Mutating a minibinder against a copper(I)-binding protein

The starting design is a helical minibinder of 81 residues that rests its first two helices against a copper(I)-binding protein from Alphaproteobacteria. Every structure and binding outcome here comes from computation, not measurement.

Target sequence: MIRLLRTALAAAILIVTPAFAHNGVIHLGPLNISGSFTRATLPNAPVGGGFLTIENTGTEADRLVSATSSAAKETQIHEMAMEGDVMKMRALADGLEIPAGETVTLAPGGFHLMFMGLNQAFVEGEKVTVTLTFEKAGTVDVELPVMTSAADAPAAGHAH

Starting binder: MSEEEVIRIMLFNNYMIVAQITGDPEFAERIMNKYIRLLKRRIEEFIKEFGMESRKKLTAETYIKIFGLDEIVEEVRREER

This is the structural model for those sequences.
Amino acid sequence: MIRLLRTALAAAILIVTPAFAHNGVIHLGPLNISGSFTRATLPNAPVGGGFLTIENTGTEADRLVSATSSAAKETQIHEMAMEGDVMKMRALADGLEIPAGETVTLAPGGFHLMFMGLNQAFVEGEKVTVTLTFEKAGTVDVELPVMTSAADAPAAGHAH
Amino acid sequence: MSEEEVIRIMLFNNYMIVAQITGDPEFAERIMNKYIRLLKRRIEEFIKEFGMESRKKLTAETYIKIFGLDEIVEEVRREER
């Protein structure tokens, strides 16, 4: 009986269209993804960063468990943490929790995506696509506009 | 934006530059931790020499300009060979 209900619900979900972007906001179930960008890299740079904001409007916590991109051999979820005067760059092997009703920001100096083994340099004005996988909300493609090499936030009033 | 946030962003930006130049994020982390220790020591020496009033002239940008990140990278590379 419970498995028949799950199968019917899954079939209903398959009829639903893919996630939408509205005014630069991507909706994936209860998650709203916005403010996405990356930075131009040095020529022949083998690594780059990725940044975005995730709002969880739901009643349950979710988790960003992985990221992938055709622009790089590997993409990791990272945290820059300060433990006293020691900087730690940690890969989050267990992913990044998105608590219910909260907003988590991936930004320079904090949580971020790390693109490893770039196929080519990121050039200002281009776009990099990253595929995000959430434990509960599922999988979504997010476009990261390539901003200047020193961008630290989306342009004011022009969230992408 | 707080001074702590500005410093954190500055450290991230310098880390990324080193990681992009070297292709080695673990080396970049080691360089940044050497840089943090050297910067802290130089600021303490500066304040001891010139007094607490001199702190008003120190900014994150001044710190980077005083020590030059590329010179620090080369120094650490020599020490780790």

On binder helix 1, F12, Y15 and M16 cover a largely nonpolar surface that includes target F51, M80, M87, M89 and M114. Binder R8 and Q20 hydrogen-bond to the target backbone, and binder N13 to target R39. Helix 2 lies against target V86 and M87, and its K40 forms a salt bridge with target D85. From here on, residues belong to the binder unless marked as the target's.

1. Suppose A60I is introduced: what happens to binding? Probably little, by the prediction, so the starting design remains the parent, the best design so far and the base for new variants. Neither alanine nor the larger isoleucine at this helix 4 position keeps a steady hold on the target.

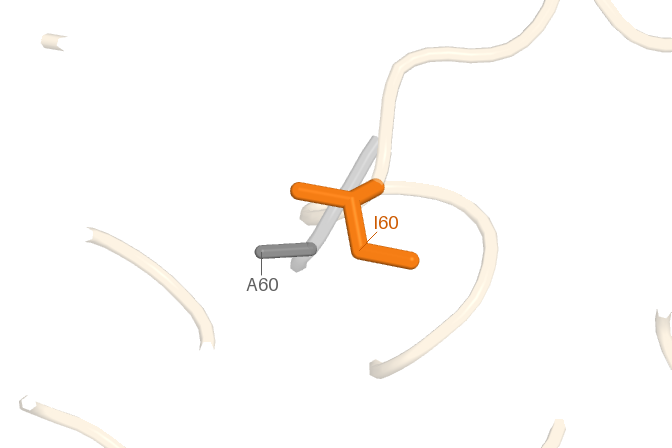
A60I, with the old binder laid onto the new pose, the old side chain gray and the new orange; target residues, blue in close-ups, are too distant to appear. In every panel, a dashed line is a polar contact in that particular model; the text counts only contacts that most of the models share.

2. If only improvements are worth keeping, does R37K+K56R qualify? It does not; predicted binding is flat. Both mutations, on helices 2 and 3, exchange one positive side chain for another, and neither position has a lasting target contact before or after.

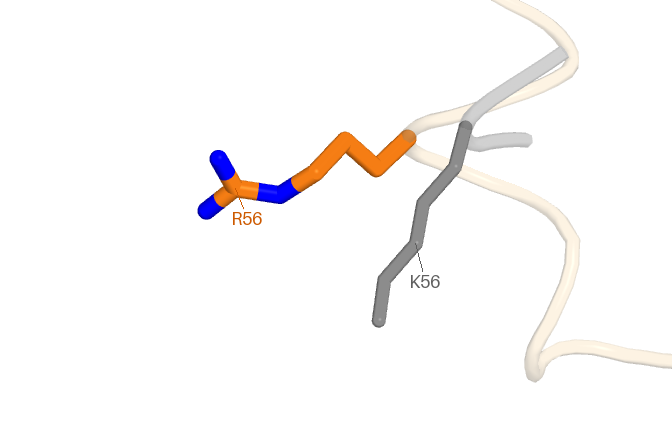
K56R, with the old binder laid onto the new pose and no target residue near enough to draw.

3. Which is expected to bind more tightly, F12M+P25I or the parent? The parent. F12 sits among target F51, M80, M89, P108, G109 and H112; methionine keeps all but target M89, while L11 loses target M82. On helix 2, isoleucine at 25 settles against target M116, which proline only grazes. Thinner packing along helix 1 may outweigh that gain, but either mutation could be responsible.

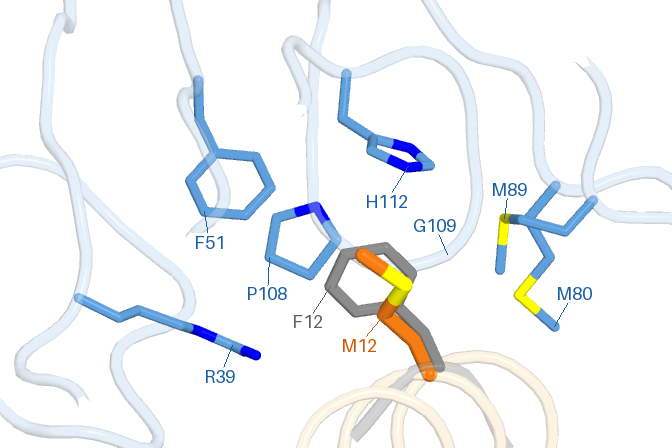
F12M among target R39, F51, M80, M89, P108, G109 and H112.

4. Is R55Y harmful or helpful? Neither, according to the prediction, and the parent stays. In this pose, neither arginine nor tyrosine engages the target steadily from helix 3. Elsewhere I36 picks up target M87, with no evident benefit.

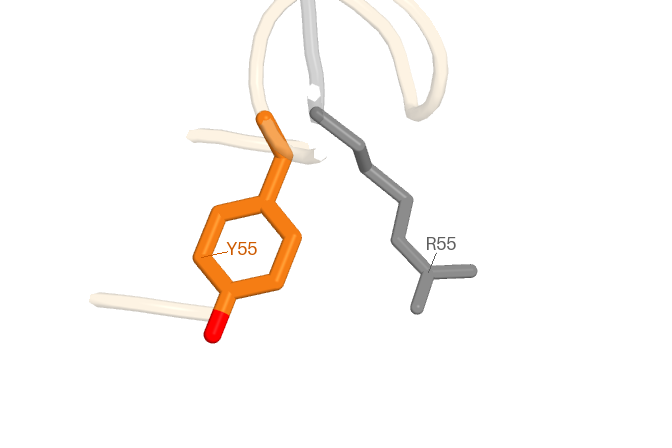
R55Y, with the old binder overlaid on the new pose and no target residue in range.

5. Say we build in F12Y+K40M: gain, loss or no real change? No real change is predicted. Tyrosine keeps the same neighbors as phenylalanine, while uncharged methionine at 40 gives up the salt bridge and only brushes target D85. That bridge seems dispensable in this parent, although the two mutations could be offsetting each other.

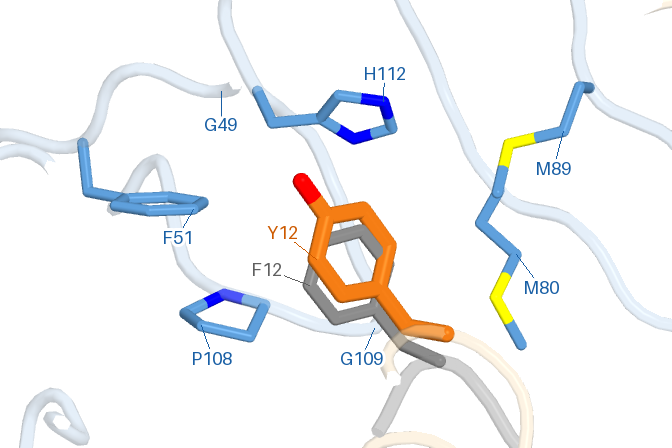
F12Y, with the old binder laid onto the new pose, beside target G49, F51, M80, M89, P108, G109 and H112.

6. What would E29L do to binding? Very little, in the model, so it is left behind. The glutamate on helix 2 skims target M87, K88 and M89. Leucine rests against both methionines, and I36 also reaches target M87. A nonpolar side chain suits these neighbors, yet the added packing brings no clear advantage.

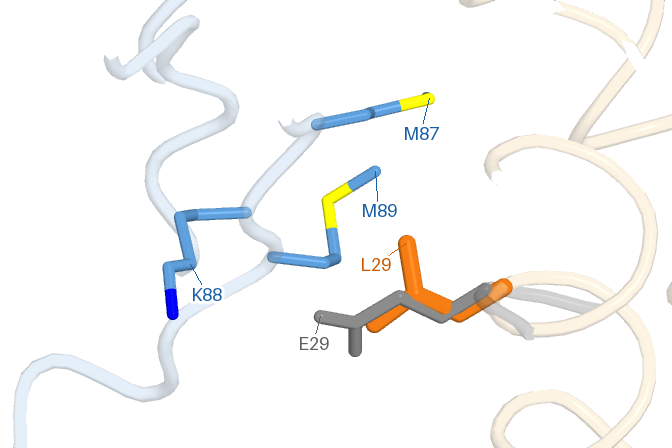
E29L beside target M87, K88 and M89.

7. Does F12Y+Y15F earn a place by improving binding? No; computed binding stays level. The pair in effect moves a hydroxyl from one helix 1 ring to another. Y12 loses target M89, F15 retains target M87, M89 and M114, and E29 gains a hydrogen bond to the backbone of target M89. The packing at 15 thus appears to depend on the ring more than the hydroxyl.

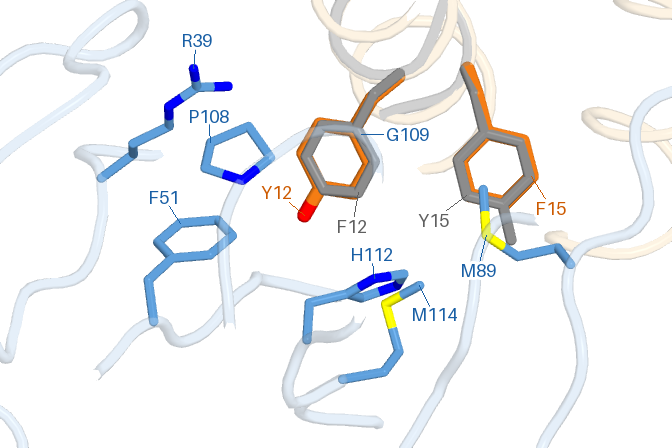
F12Y+Y15F with target R39, F51, M89, P108, G109, H112 and M114.

8. Between R37K+E75K and the parent, which is predicted to bind more tightly? The variant, by a wide margin, and it becomes the parent. K37 only just reaches target D85, and position 75 on helix 5 has no steady target contact with either charge. The larger changes lie elsewhere: R55 forms a salt bridge with target D152, and A60 meets target L42 while its backbone hydrogen-bonds to target S149. Meanwhile L11 leaves target M82, I21 leaves target L42, and Q20 loses its bond to the backbone of target V47. The benefit plausibly comes from a shift that brings helices 3 and 4 into the interface. R37K changes little alongside K56R, which points toward E75K, but no variant tests that charge reversal alone.

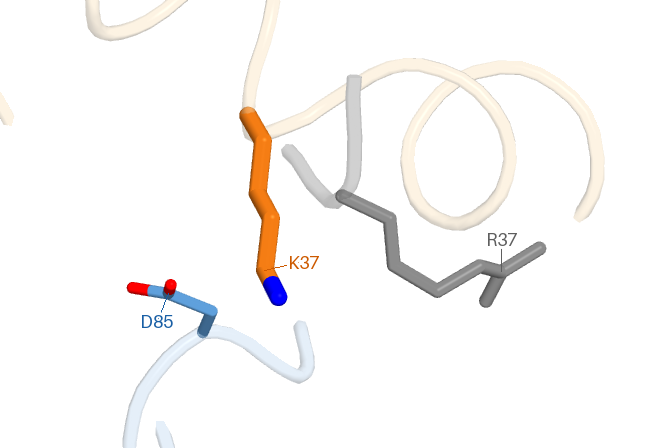
R37K beside target D85.

9. Does M16F+A19K help or harm? It harms predicted binding severely. In the parent, M16 lies against target G48 and M114, and A19 is just within reach of target V47. The variant yields no reliable pose, so its contacts cannot be read. A rigid ring and a long charged chain may fit poorly here, but their effects cannot be separated.

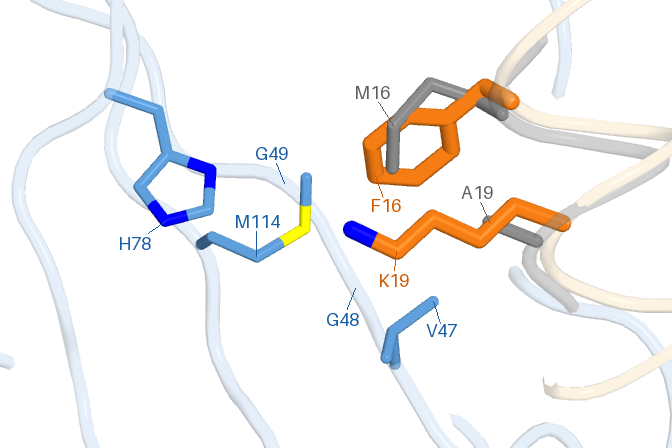
M16F+A19K with target V47, G48, G49, H78 and M114.

10. With A19R+I64V, is there a gain, a loss or no real change? A large predicted loss. Arginine presses against target V47, while Q20 loses its packing there, Y15 loses target M114 and P25 loses target M116. The shorter valine at 64 lets go of target L42. New contacts of R8 with target M80, and of L11 with target M80 and M82, do not compensate. Both variants with a long positive residue at 19 fare badly, suggesting crowding, though each carries a second mutation.

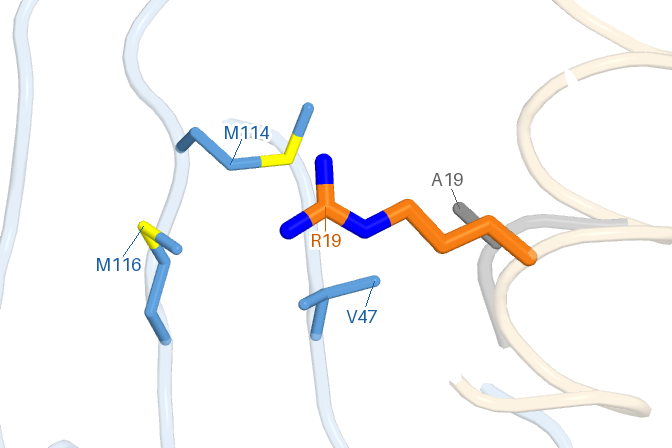
A19R with target V47, M114 and M116.

11. Suppose F12Y is made by itself: how does binding respond? It is expected to weaken sharply. Tyrosine keeps all of phenylalanine's partners. P25 loses target M116, but R8 gains target M80, N33 gains target V86, and Q20 recovers its backbone bond to target V47. These contacts do not explain the drop. Both pairs containing F12Y are neutral in the starting design, so its effect may depend on the surrounding sequence.

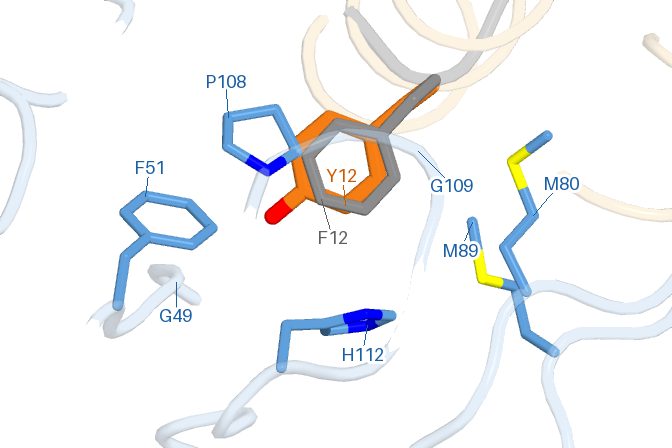
F12Y among target G49, F51, M80, M89, P108, G109 and H112.

12. On a budget that covers only stronger binders, does R8T+F12H make the cut? No; modelled binding falls steeply. Threonine trades target M82 for M80 and loses arginine's hydrogen bond to the backbone of target G109. Histidine bonds to that backbone and to target H112, but gives up target F51 and M89, while I9 gains target P108. The cost may lie in shortening R8, in changing the ring, or in both.

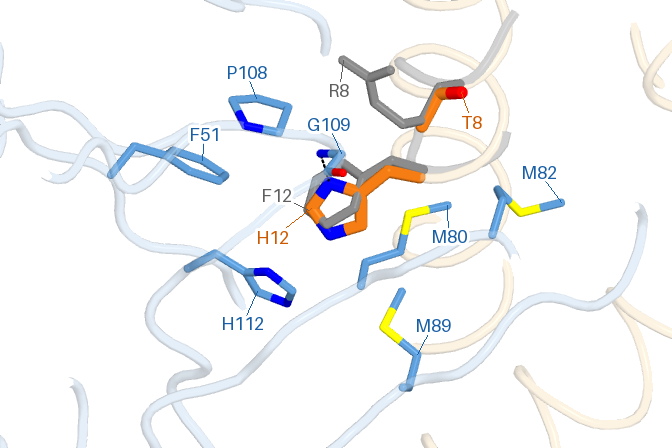
R8T+F12H with target F51, M80, M82, M89, P108, G109 and H112.

13. Set I9T beside the parent: which should hold the target better? The prediction strongly favors the parent. Isoleucine makes only glancing contact with target P108; the smaller, polar threonine does the same and also skims target D152. Such faint contacts leave the size of the loss unexplained.

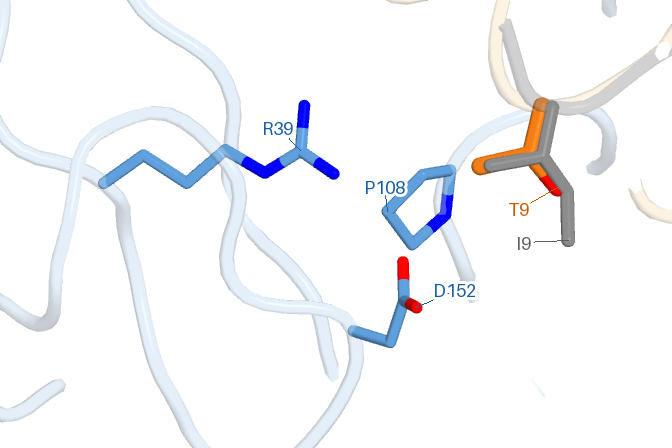
I9T near target R39, P108 and D152.

14. Is F12D helpful or harmful? Apparently neither; predicted binding is about the same, and the parent is kept. Aspartate stays against target M80 and G109 but loses the ring's packing with target F51, M89, P108 and H112. It instead hydrogen-bonds to target H112 and the backbone of target G109. M16 loses target G48, while R8, I9 and L11 gain target M80, P108 and M82, respectively. These gains may offset the missing ring, although similar hydrogen bonds do not rescue R8T+F12H.

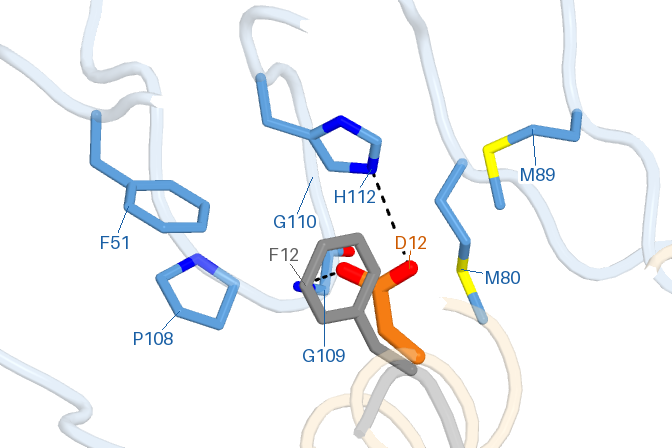
F12D among target F51, M80, M89, P108, G109, G110 and H112.

15. Say we introduce I36M: does binding rise, fall or hold? It is predicted to rise, and the mutation is kept. Isoleucine on helix 2 rests against target D85 alone, whereas methionine also reaches target M82 and M87. Its longer, flexible, nonpolar chain probably fits better against those methionines. In addition, Q20 regains target L42 and its backbone bond to target V47, and N33 regains target V86.

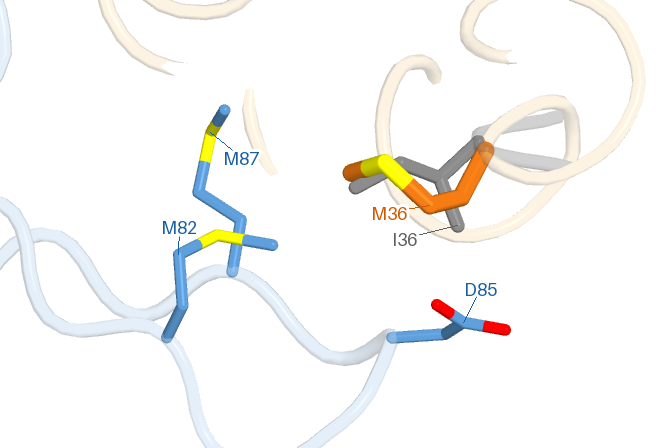
I36M with target M82, D85 and M87.

The best design overall is I36M+R37K+E75K, with a confidently modelled interface and far better predicted binding than the start.

Final binder: MSEEEVIRIMLFNNYMIVAQITGDPEFAERIMNKYMKLLKRRIEEFIKEFGMESRKKLTAETYIKIFGLDEIVEKVRREER

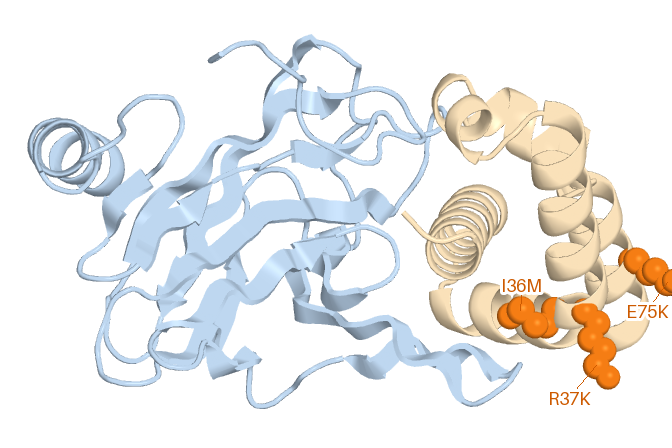
The final complex, with the target pale blue, the binder pale orange and side chains that differ from the start as orange spheres.

What, then, does this target want? The predictions favor nonpolar cover for its methionine-rich face: a ring at 15, methionines at 16 and 32, and methionine over isoleucine at 36. At 12, phenylalanine spans the site around target F51 and H112, though aspartate does about as well with different contacts.

Polar side chains surround this patch. R8, Q20 and N33 bond to the target backbone, N13 bonds to target R39, and positive K40 and R55 pair with target D85 and D152. The favored pose also uses helix 4, with A60 and I64 against target L42 and Y63 against target A150, and it arrives with K37 and K75 together.

In that pose, the predictions argue against threonine at 9 and tyrosine at 12. Less certainly, because the mutations come in pairs, they disfavor long positive chains at 19, phenylalanine at 16, histidine at 12 and shorter side chains at 8 and 64.